Interviewer: A tyrosine on one of the target's helices sits among several of the nanobody's side chains. What are the two proteins?

The target is NADH:ubiquinone oxidoreductase from Pseudomonadaceae, possibly a single domain: MRTIRYALILVPFFLLANNPAFAGACLIESDDDQLPIRLCQQNMTIPDNLFHDSFCQPQIPERSFSITEVESCPAGAYGVCVGARTEGVGYQQSIYYYSDADDAKYLQVYCEDVSDGEWQVPAQ

The starting nanobody is: QVQLVESGGGLVQPGGRLRLSCAASGFTSNPFIMQWYRQSPGTERELVAAIDNGNTVLDYGDSVKGRFTISRDNAKTTVYLEMNSLKPEDTATYYCSALHQFIFYWGRGTQVTVSS

Structure prediction before any mutation:
């Protein structure tokens, strides 16, 4: 018992690096040079497990992408759909957009007319 | 699984015509916006045309206005691009795109080549 404890010192630090990350947001990224994706979903009213298991799971076939759980969406969005609702449910989130700023006018229409969100351009 | 499949590309002479189709499958409802983009080697992507699920044309690229027509069949979840008076400058890979649930989805593209 006395000497075995020192063999375990290296293990506990790795566990602290793997927090369960119930962060209120997920960053979705693809490094596809032709069709880049960078957006972030900020949770507002969705139960945490449902948010991570269903809402933060875009089905983008034939593309490699990553989902990173974060506390809040990073700065630098060209537009934000605040309080967006998914069709058929009352849950709300905010969607932050970082790539393809030419899409902003279509995303604004979707945000306001389909998802009942409010389109905002972040101030500096 | 969501999927967008473009077809109808090919080689055509200047002044010719082509019709592109994009069949969408796996969507739970008709995508709010469907659109066509194109990209030539060494250039940035450009919007060609966009249409909503009410069949309202939202946009045409300045370089294609009056020559191209976007249309949509919601029963088939398919978007079309009628291309007339084709020019060598129209040579590109044409991509179908759909806005559904906050995300733009993309197909693999179809090649259009306008050359003598």
């Amino acid at each position: 018992m006395r000497t075995i404890r020192y063999a375990l010192i290296l293990v506990p630090f790795f566990l602290l690096a793997n927090n369960p990350a119930f962060a209120g947001a997920c960053l979705i990224e693809s490094d596809d040079d032709q069709l880049p994706i960078r957006l972030c979903q900020q949770n507002m009213t969705i139960p945490d497990n449902l948010f991570h298991d269903s809402f933060c799971q875009p089905q983008i076939p034939e593309r490699s992408f990553s989902i990173t759980e974060v506390e809040s969406c990073p700065a630098g969005a060209y537009g934000v759909c605040v309080g967006a609702r998914t069709e058929g449910v009352g849950y709300q989130q905010s969607i932050y957009y970082y790539s393809d700023a030419d899409d902003a006018k279509y995303l604004q229409v979707y945000c306001e007319d389909v998802s009942d969100g409010e389109w905002q351009v972040p101030a500096q | 699984q969501v999927q967008l499949v473009e077809s109808g590309g090919g080689l055509v002479q200047p002044g010719g015509r082509l019709r592109l189709s994009c069949a969408a499958s796996g969507f739970t409802s008709n995508p709010f916006i469907m659109q066509w983009y194109r990209q030539s080697p060494g250039t940035e992507r450009e919007l060609v045309a966009a249409i909503d699920n009410g069949n309202t044309v939202l946009d045409y690229g300045d370089s294609v206005k009056g020559r191209f027509t976007i249309s949509r069949d919601n029963a088939k979840t398919t978007v079309y691009l009628e291309m007339n008076s084709l020019k060598p400058e129209d040579t590109a890979t044409y991509y179908c795109s759909a806005l559904h649930q906050f995300i733009f989805y993309w197909g693999r593209g179809t090649q259009v080549t306008v050359s003598s």

Designer: That tyrosine is the target's Y106, numbering each chain sequentially rather than by an antibody scheme. All structures here are models, and the binding effects are predicted from them, not measured. Each step mutates the best binder so far, the reference.

Interviewer: What do Q101E and F102G do in CDR3?

Designer: Q101 makes a backbone hydrogen bond to target Y110, while F102 rests against target A84, I95, Y110 and S115 and bonds to Y97. The pair comes out ahead in the prediction and becomes the reference. G102's backbone bonds to both tyrosines, which may outweigh placing E101 near the target's like-charged E87.

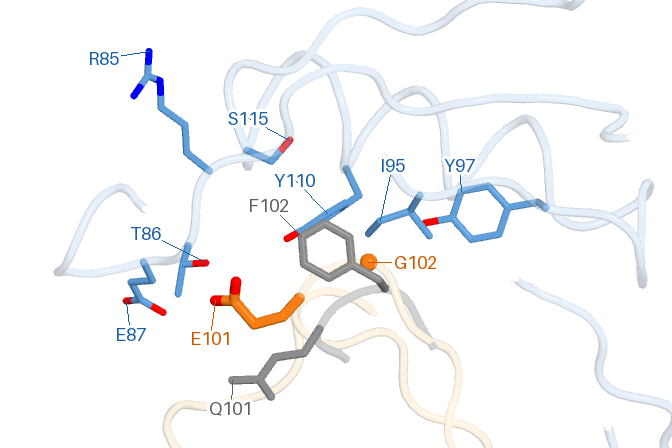
F102G and Q101E near target E87, Y97 and Y110, with old side chains gray, new ones orange and target residues blue. Each close-up shows one of several predicted models, with close polar atoms joined by dashes; the discussion ignores those that don't recur across predictions.

Interviewer: And D59V, in CDR2?

Designer: D59 forms a salt bridge with target K105 and a hydrogen bond with Y106. The calculation strongly disfavors valine, so aspartate stays. V59 only grazes Y106 and cannot pair with the lysine, which probably explains the loss.

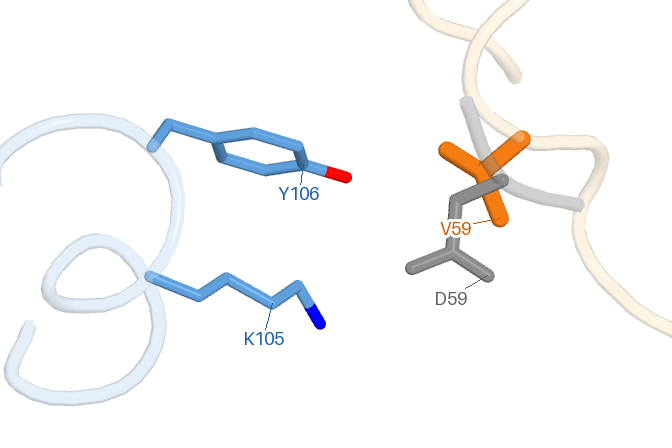
D59V beside target K105 and Y106.

Interviewer: What about S29T with L58I?

Designer: S29, in CDR1, hydrogen-bonds to target E87, and L58, in CDR2, leans on target Y106. This step comes out behind in the prediction and is dropped. Both new residues keep those contacts, so the reason is unclear.

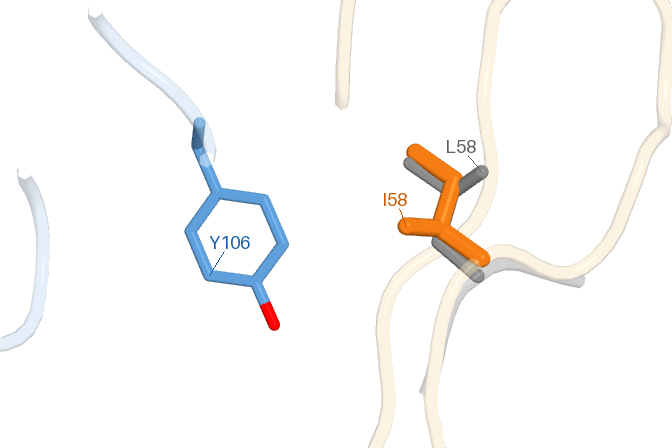
L58I beside target Y106.

Interviewer: How do I33V, Q35R and L58F fare?

Designer: All three original residues touch target Y106. The calculation favors the trio, making it the reference. Each replacement still touches Y106, R35 adds a salt bridge to target D103, and F58 reaches target V109. Charge pairing and broader packing plausibly outweigh two lost hydrogen bonds, though no mutation can take sole credit.

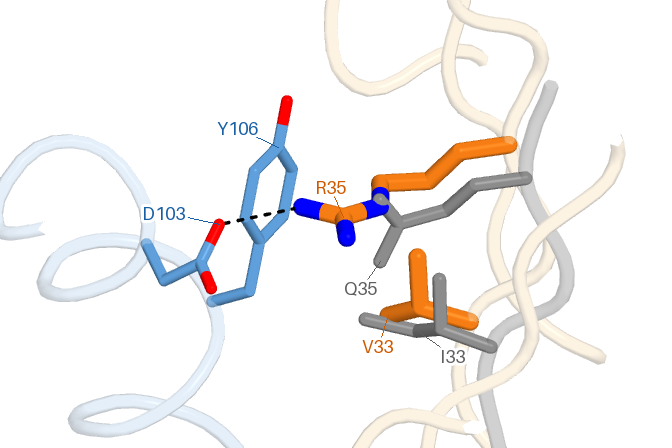
Q35R and I33V with target D103 and Y106.

Interviewer: Suppose R35Q, E101Q and G102F restore three starting residues?

Designer: R35 holds that bridge, E101 lies near target E87, and G102 bonds to target Y97 and Y110. The reversal comes out far behind in the prediction. F102 regains its packing, but Q35 cannot form the salt bridge, a likely part of the cost.

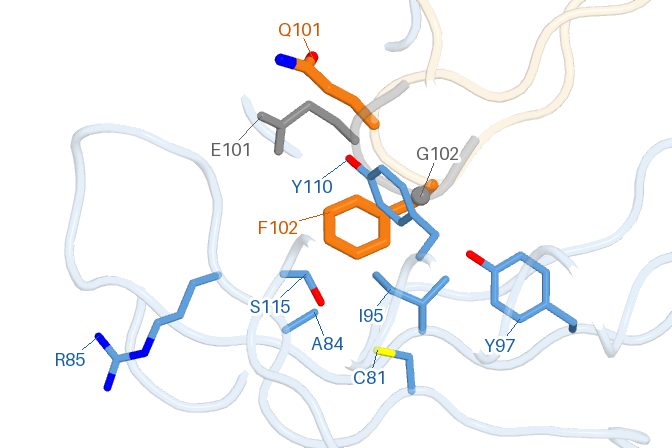
G102F and E101Q near target I95, Y97 and Y110.

Interviewer: What happens with R35T and F58R?

Designer: R35 pairs with target D103, and F58 covers target Y106 and V109. These are heavily disfavored by the calculation. T35 makes no lasting contact, and R58 keeps only Y106. The binder's R45 now pairs with D103, apparently without compensating.

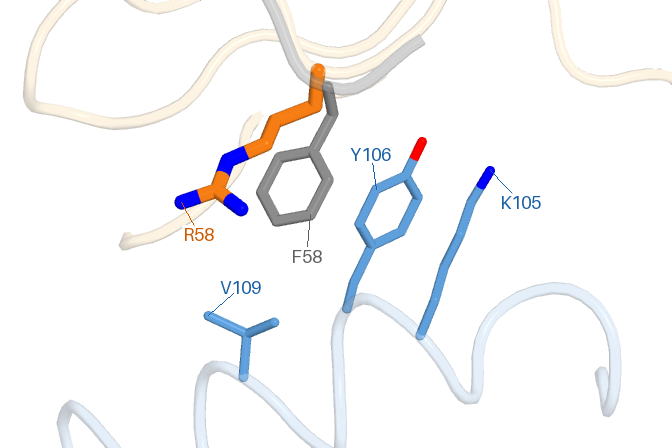
F58R near target K105, Y106 and V109.

Interviewer: And D52N with G54D?

Designer: Neither CDR2 residue touches the target consistently. The pair comes out ahead in the prediction and is carried forward. The replacements make no steady contact either, but the pose shifts: binder V2 gains a backbone hydrogen bond to target R63, and F58 meets target K105. Any benefit seems indirect.

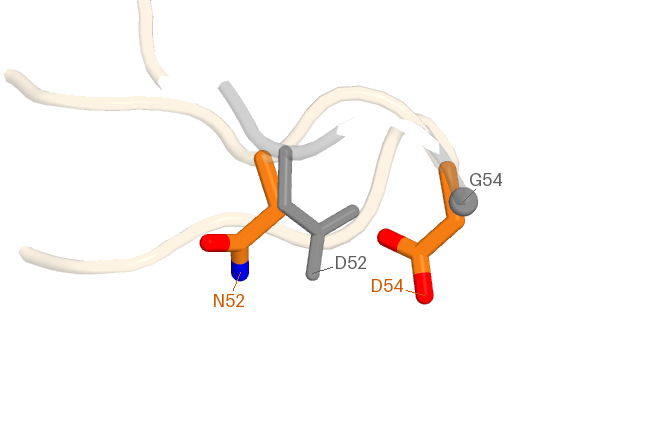
D52N and G54D, with no target residue close enough to draw.

Interviewer: What does F104D do?

Designer: F104, in CDR3, lies against target D103, Y106 and L107. By a wide margin, the calculation disfavors aspartate. The pose moves, and D104 gains a backbone bond to target R63 but sits near the acidic D100 and D103. Lost packing and charge repulsion probably both hurt.

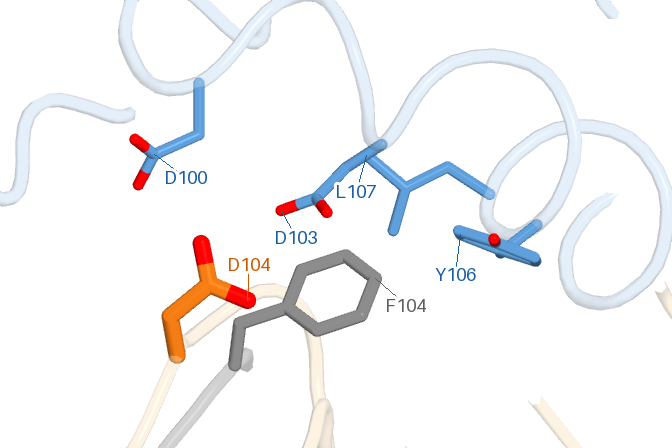
F104D among target D100, D103, Y106 and L107.

Interviewer: How about G102Y?

Designer: In this reference, G102 only brushes target L39, Y97, L107 and Y110. Tyrosine comes out about level in the prediction, so glycine stays. Y102 packs against target L39, Q41, I95 and Y110 and bonds to Q41 and Y97, while binder W106 loses a bond to target Q34. A ring evidently fits, but extra contacts need not bring a gain.

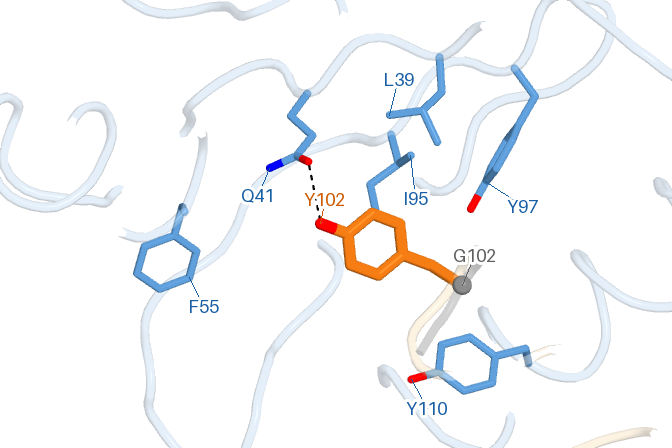
G102Y near target L39, Q41, I95, Y97 and Y110.

Interviewer: And its neighbor, with I103F?

Designer: The binder's I103 touches target I37 and I60. Phenylalanine is favored by the calculation and joins the reference. It keeps both contacts and adds target L39 and P58, so the larger ring likely fills this hydrophobic patch better. G102 also regains its bond to target Y110.

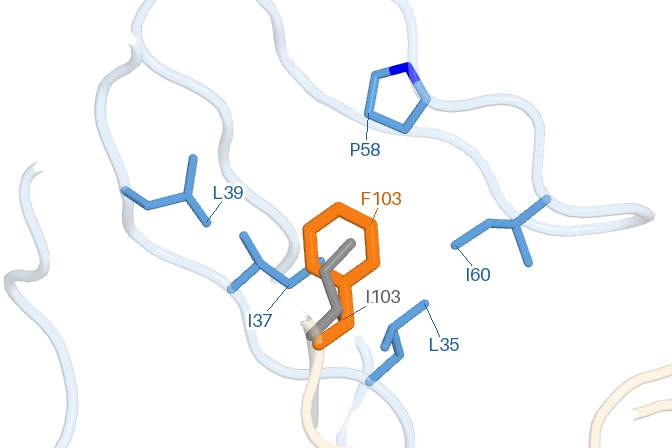
I103F against target I37, L39, P58 and I60.

Interviewer: What comes of R35P and F104I?

Designer: R35 and F104 both contact target D103 and Y106, and F104 also meets L107. The pair falls far behind in the prediction. The model finds no reliable pose, so new contacts cannot be described. Proline removes a charge and may distort the binder's strand.

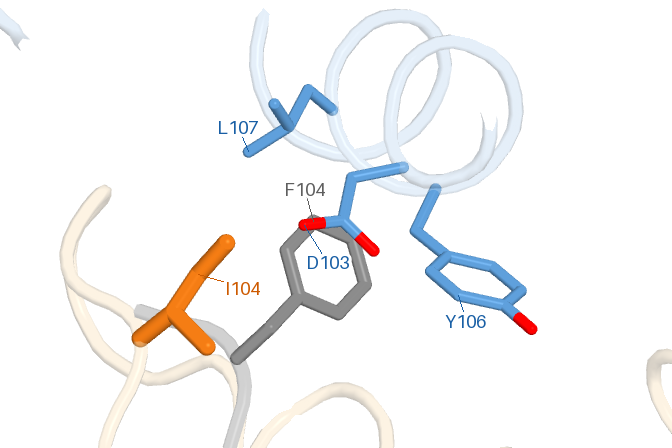
F104I with target D103, Y106 and L107.

Interviewer: Then F32K with L99F?

Designer: F32, in CDR1, covers target V109, Y110 and V114, while L99, in CDR3, touches target Y106 and Y110. The calculation disfavors this step sharply. K32 finds no stable partner, and F99 trades Y106 for L107. Uncovering that nonpolar stretch of helix is a plausible cause.

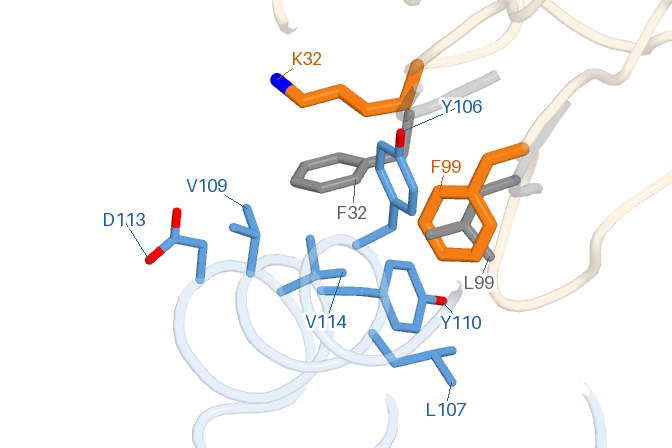
L99F and F32K along target Y106, L107, V109, Y110 and V114.

Interviewer: What if R35Q, E101Q and F103I go in together?

Designer: R35 bridges to target D103, E101 skims target Y110, and F103 fills the hydrophobic patch. The variant comes out far behind in the prediction. Q101 bonds to Y110, but the pose shifts, Q35 hardly reaches D103, and I103 merely grazes target Q41. Two anchors seem to go at once.

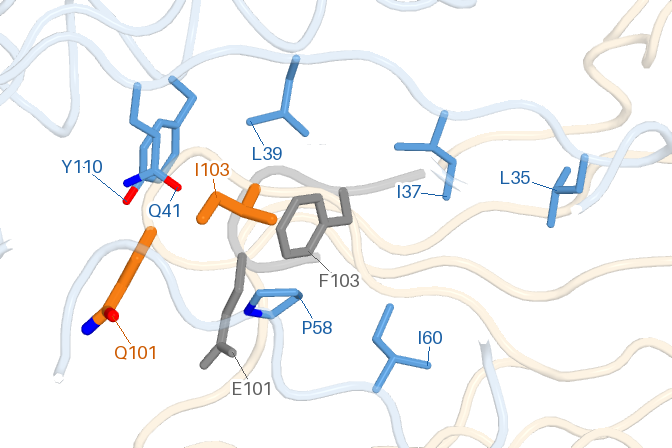
F103I and E101Q near target I37, L39, Q41, I60 and Y110.

Interviewer: And R35S with F103I?

Designer: The same salt bridge and patch contacts are at stake. This pair, too, is strongly disfavored by the calculation. S35 has no steady contact, and I103 again leaves the patch as the pose moves. With E101 unchanged, this suggests those two losses are damaging enough.

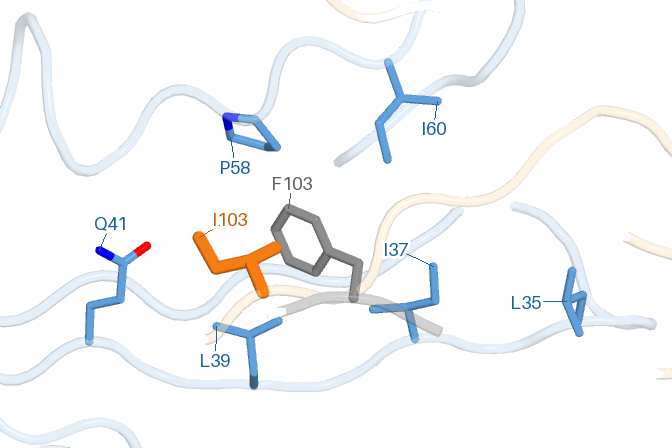
F103I near target I37, L39, Q41, P58 and I60.

Interviewer: How do F32M, F104L and Y105F do?

Designer: F32 and F104 pack along the target helix around Y106 and Y110, and binder Y105 touches target L35. The trio comes out behind in the prediction. M32 keeps its partners and F105 adds target I60, but L104 misses Y106, and binder F103 loses L39. Hydrophobicity alone may not replace a ring's shape.

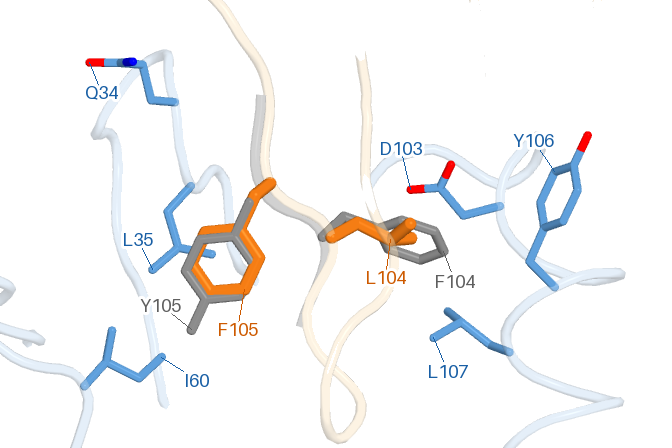
F104L and Y105F near target L35, I60, D103, Y106 and L107.

Interviewer: What about F32I and G102D?

Designer: F32 spans target V109, Y110 and V114, and G102's backbone bonds to Y110. The calculation disfavors the pair. D102 bonds to target Y97, but I32 misses V109 and binder L99 loses Y110, so thinner coverage of the helix may be responsible.

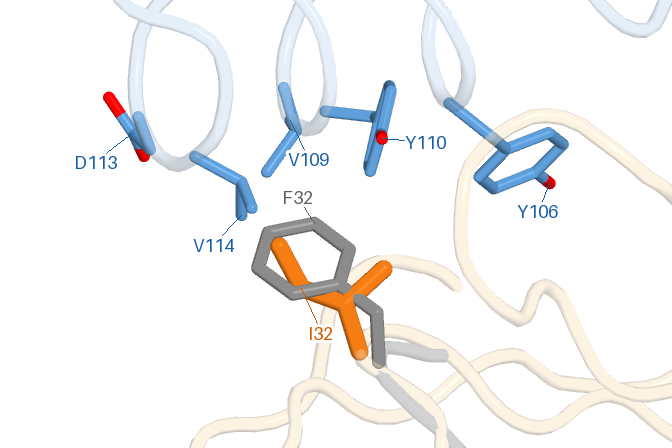
F32I beside target V109, Y110 and V114.

Interviewer: And R35I with D59W?

Designer: R35 and D59 form salt bridges to target D103 and K105, respectively. This step lands far behind in the prediction. No trustworthy pose emerges, perhaps because both charge pairs are gone.

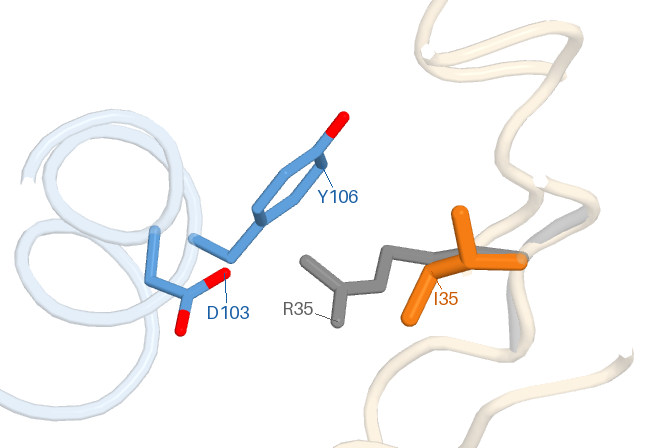
R35I, laid onto the earlier design's pose, with target D103 and Y106.

Interviewer: Which design is best overall?

Designer: The reference set by I103F, which also carries I33V, Q35R, D52N, G54D, L58F, Q101E and F102G. It comes out far ahead of the start in the prediction, with a confidently modelled interface.

Its sequence is: QVQLVESGGGLVQPGGRLRLSCAASGFTSNPFVMRWYRQSPGTERELVAAINNDNTVFDYGDSVKGRFTISRDNAKTTVYLEMNSLKPEDTATYYCSALHEGFFYWGRGTQVTVSS

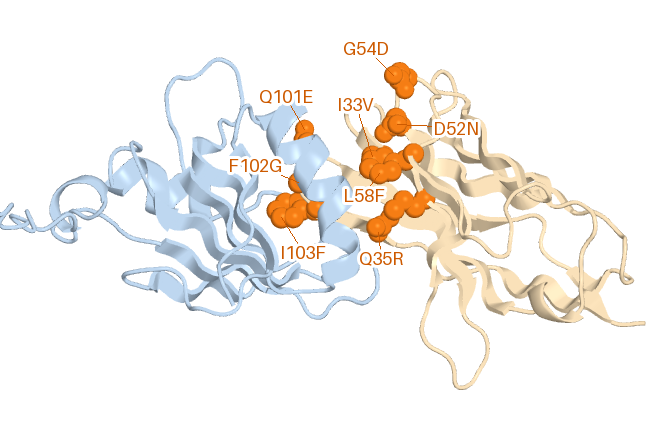
The final complex, target pale blue and binder pale orange, with side chains that differ from the start as orange spheres.

Interviewer: So what does this target want from a binder?

Designer: The predictions favor nonpolar packing around target Y106, from binder V33, A50, F58, L99 and F104, flanked by two charge pairs: binder R35 with target D103, and binder D59 with target K105. They favor phenylalanine at binder position 103 for the patch of target I37, L39, P58 and I60, and keeping F32 over target V109, Y110 and V114. Position 102 accepts glycine or tyrosine.

They argue against valine at binder position 59 and an acid at 104. Every variant replacing R35 or F32 also falls behind, though always with other mutations present, so the arginine and the ring look worth keeping.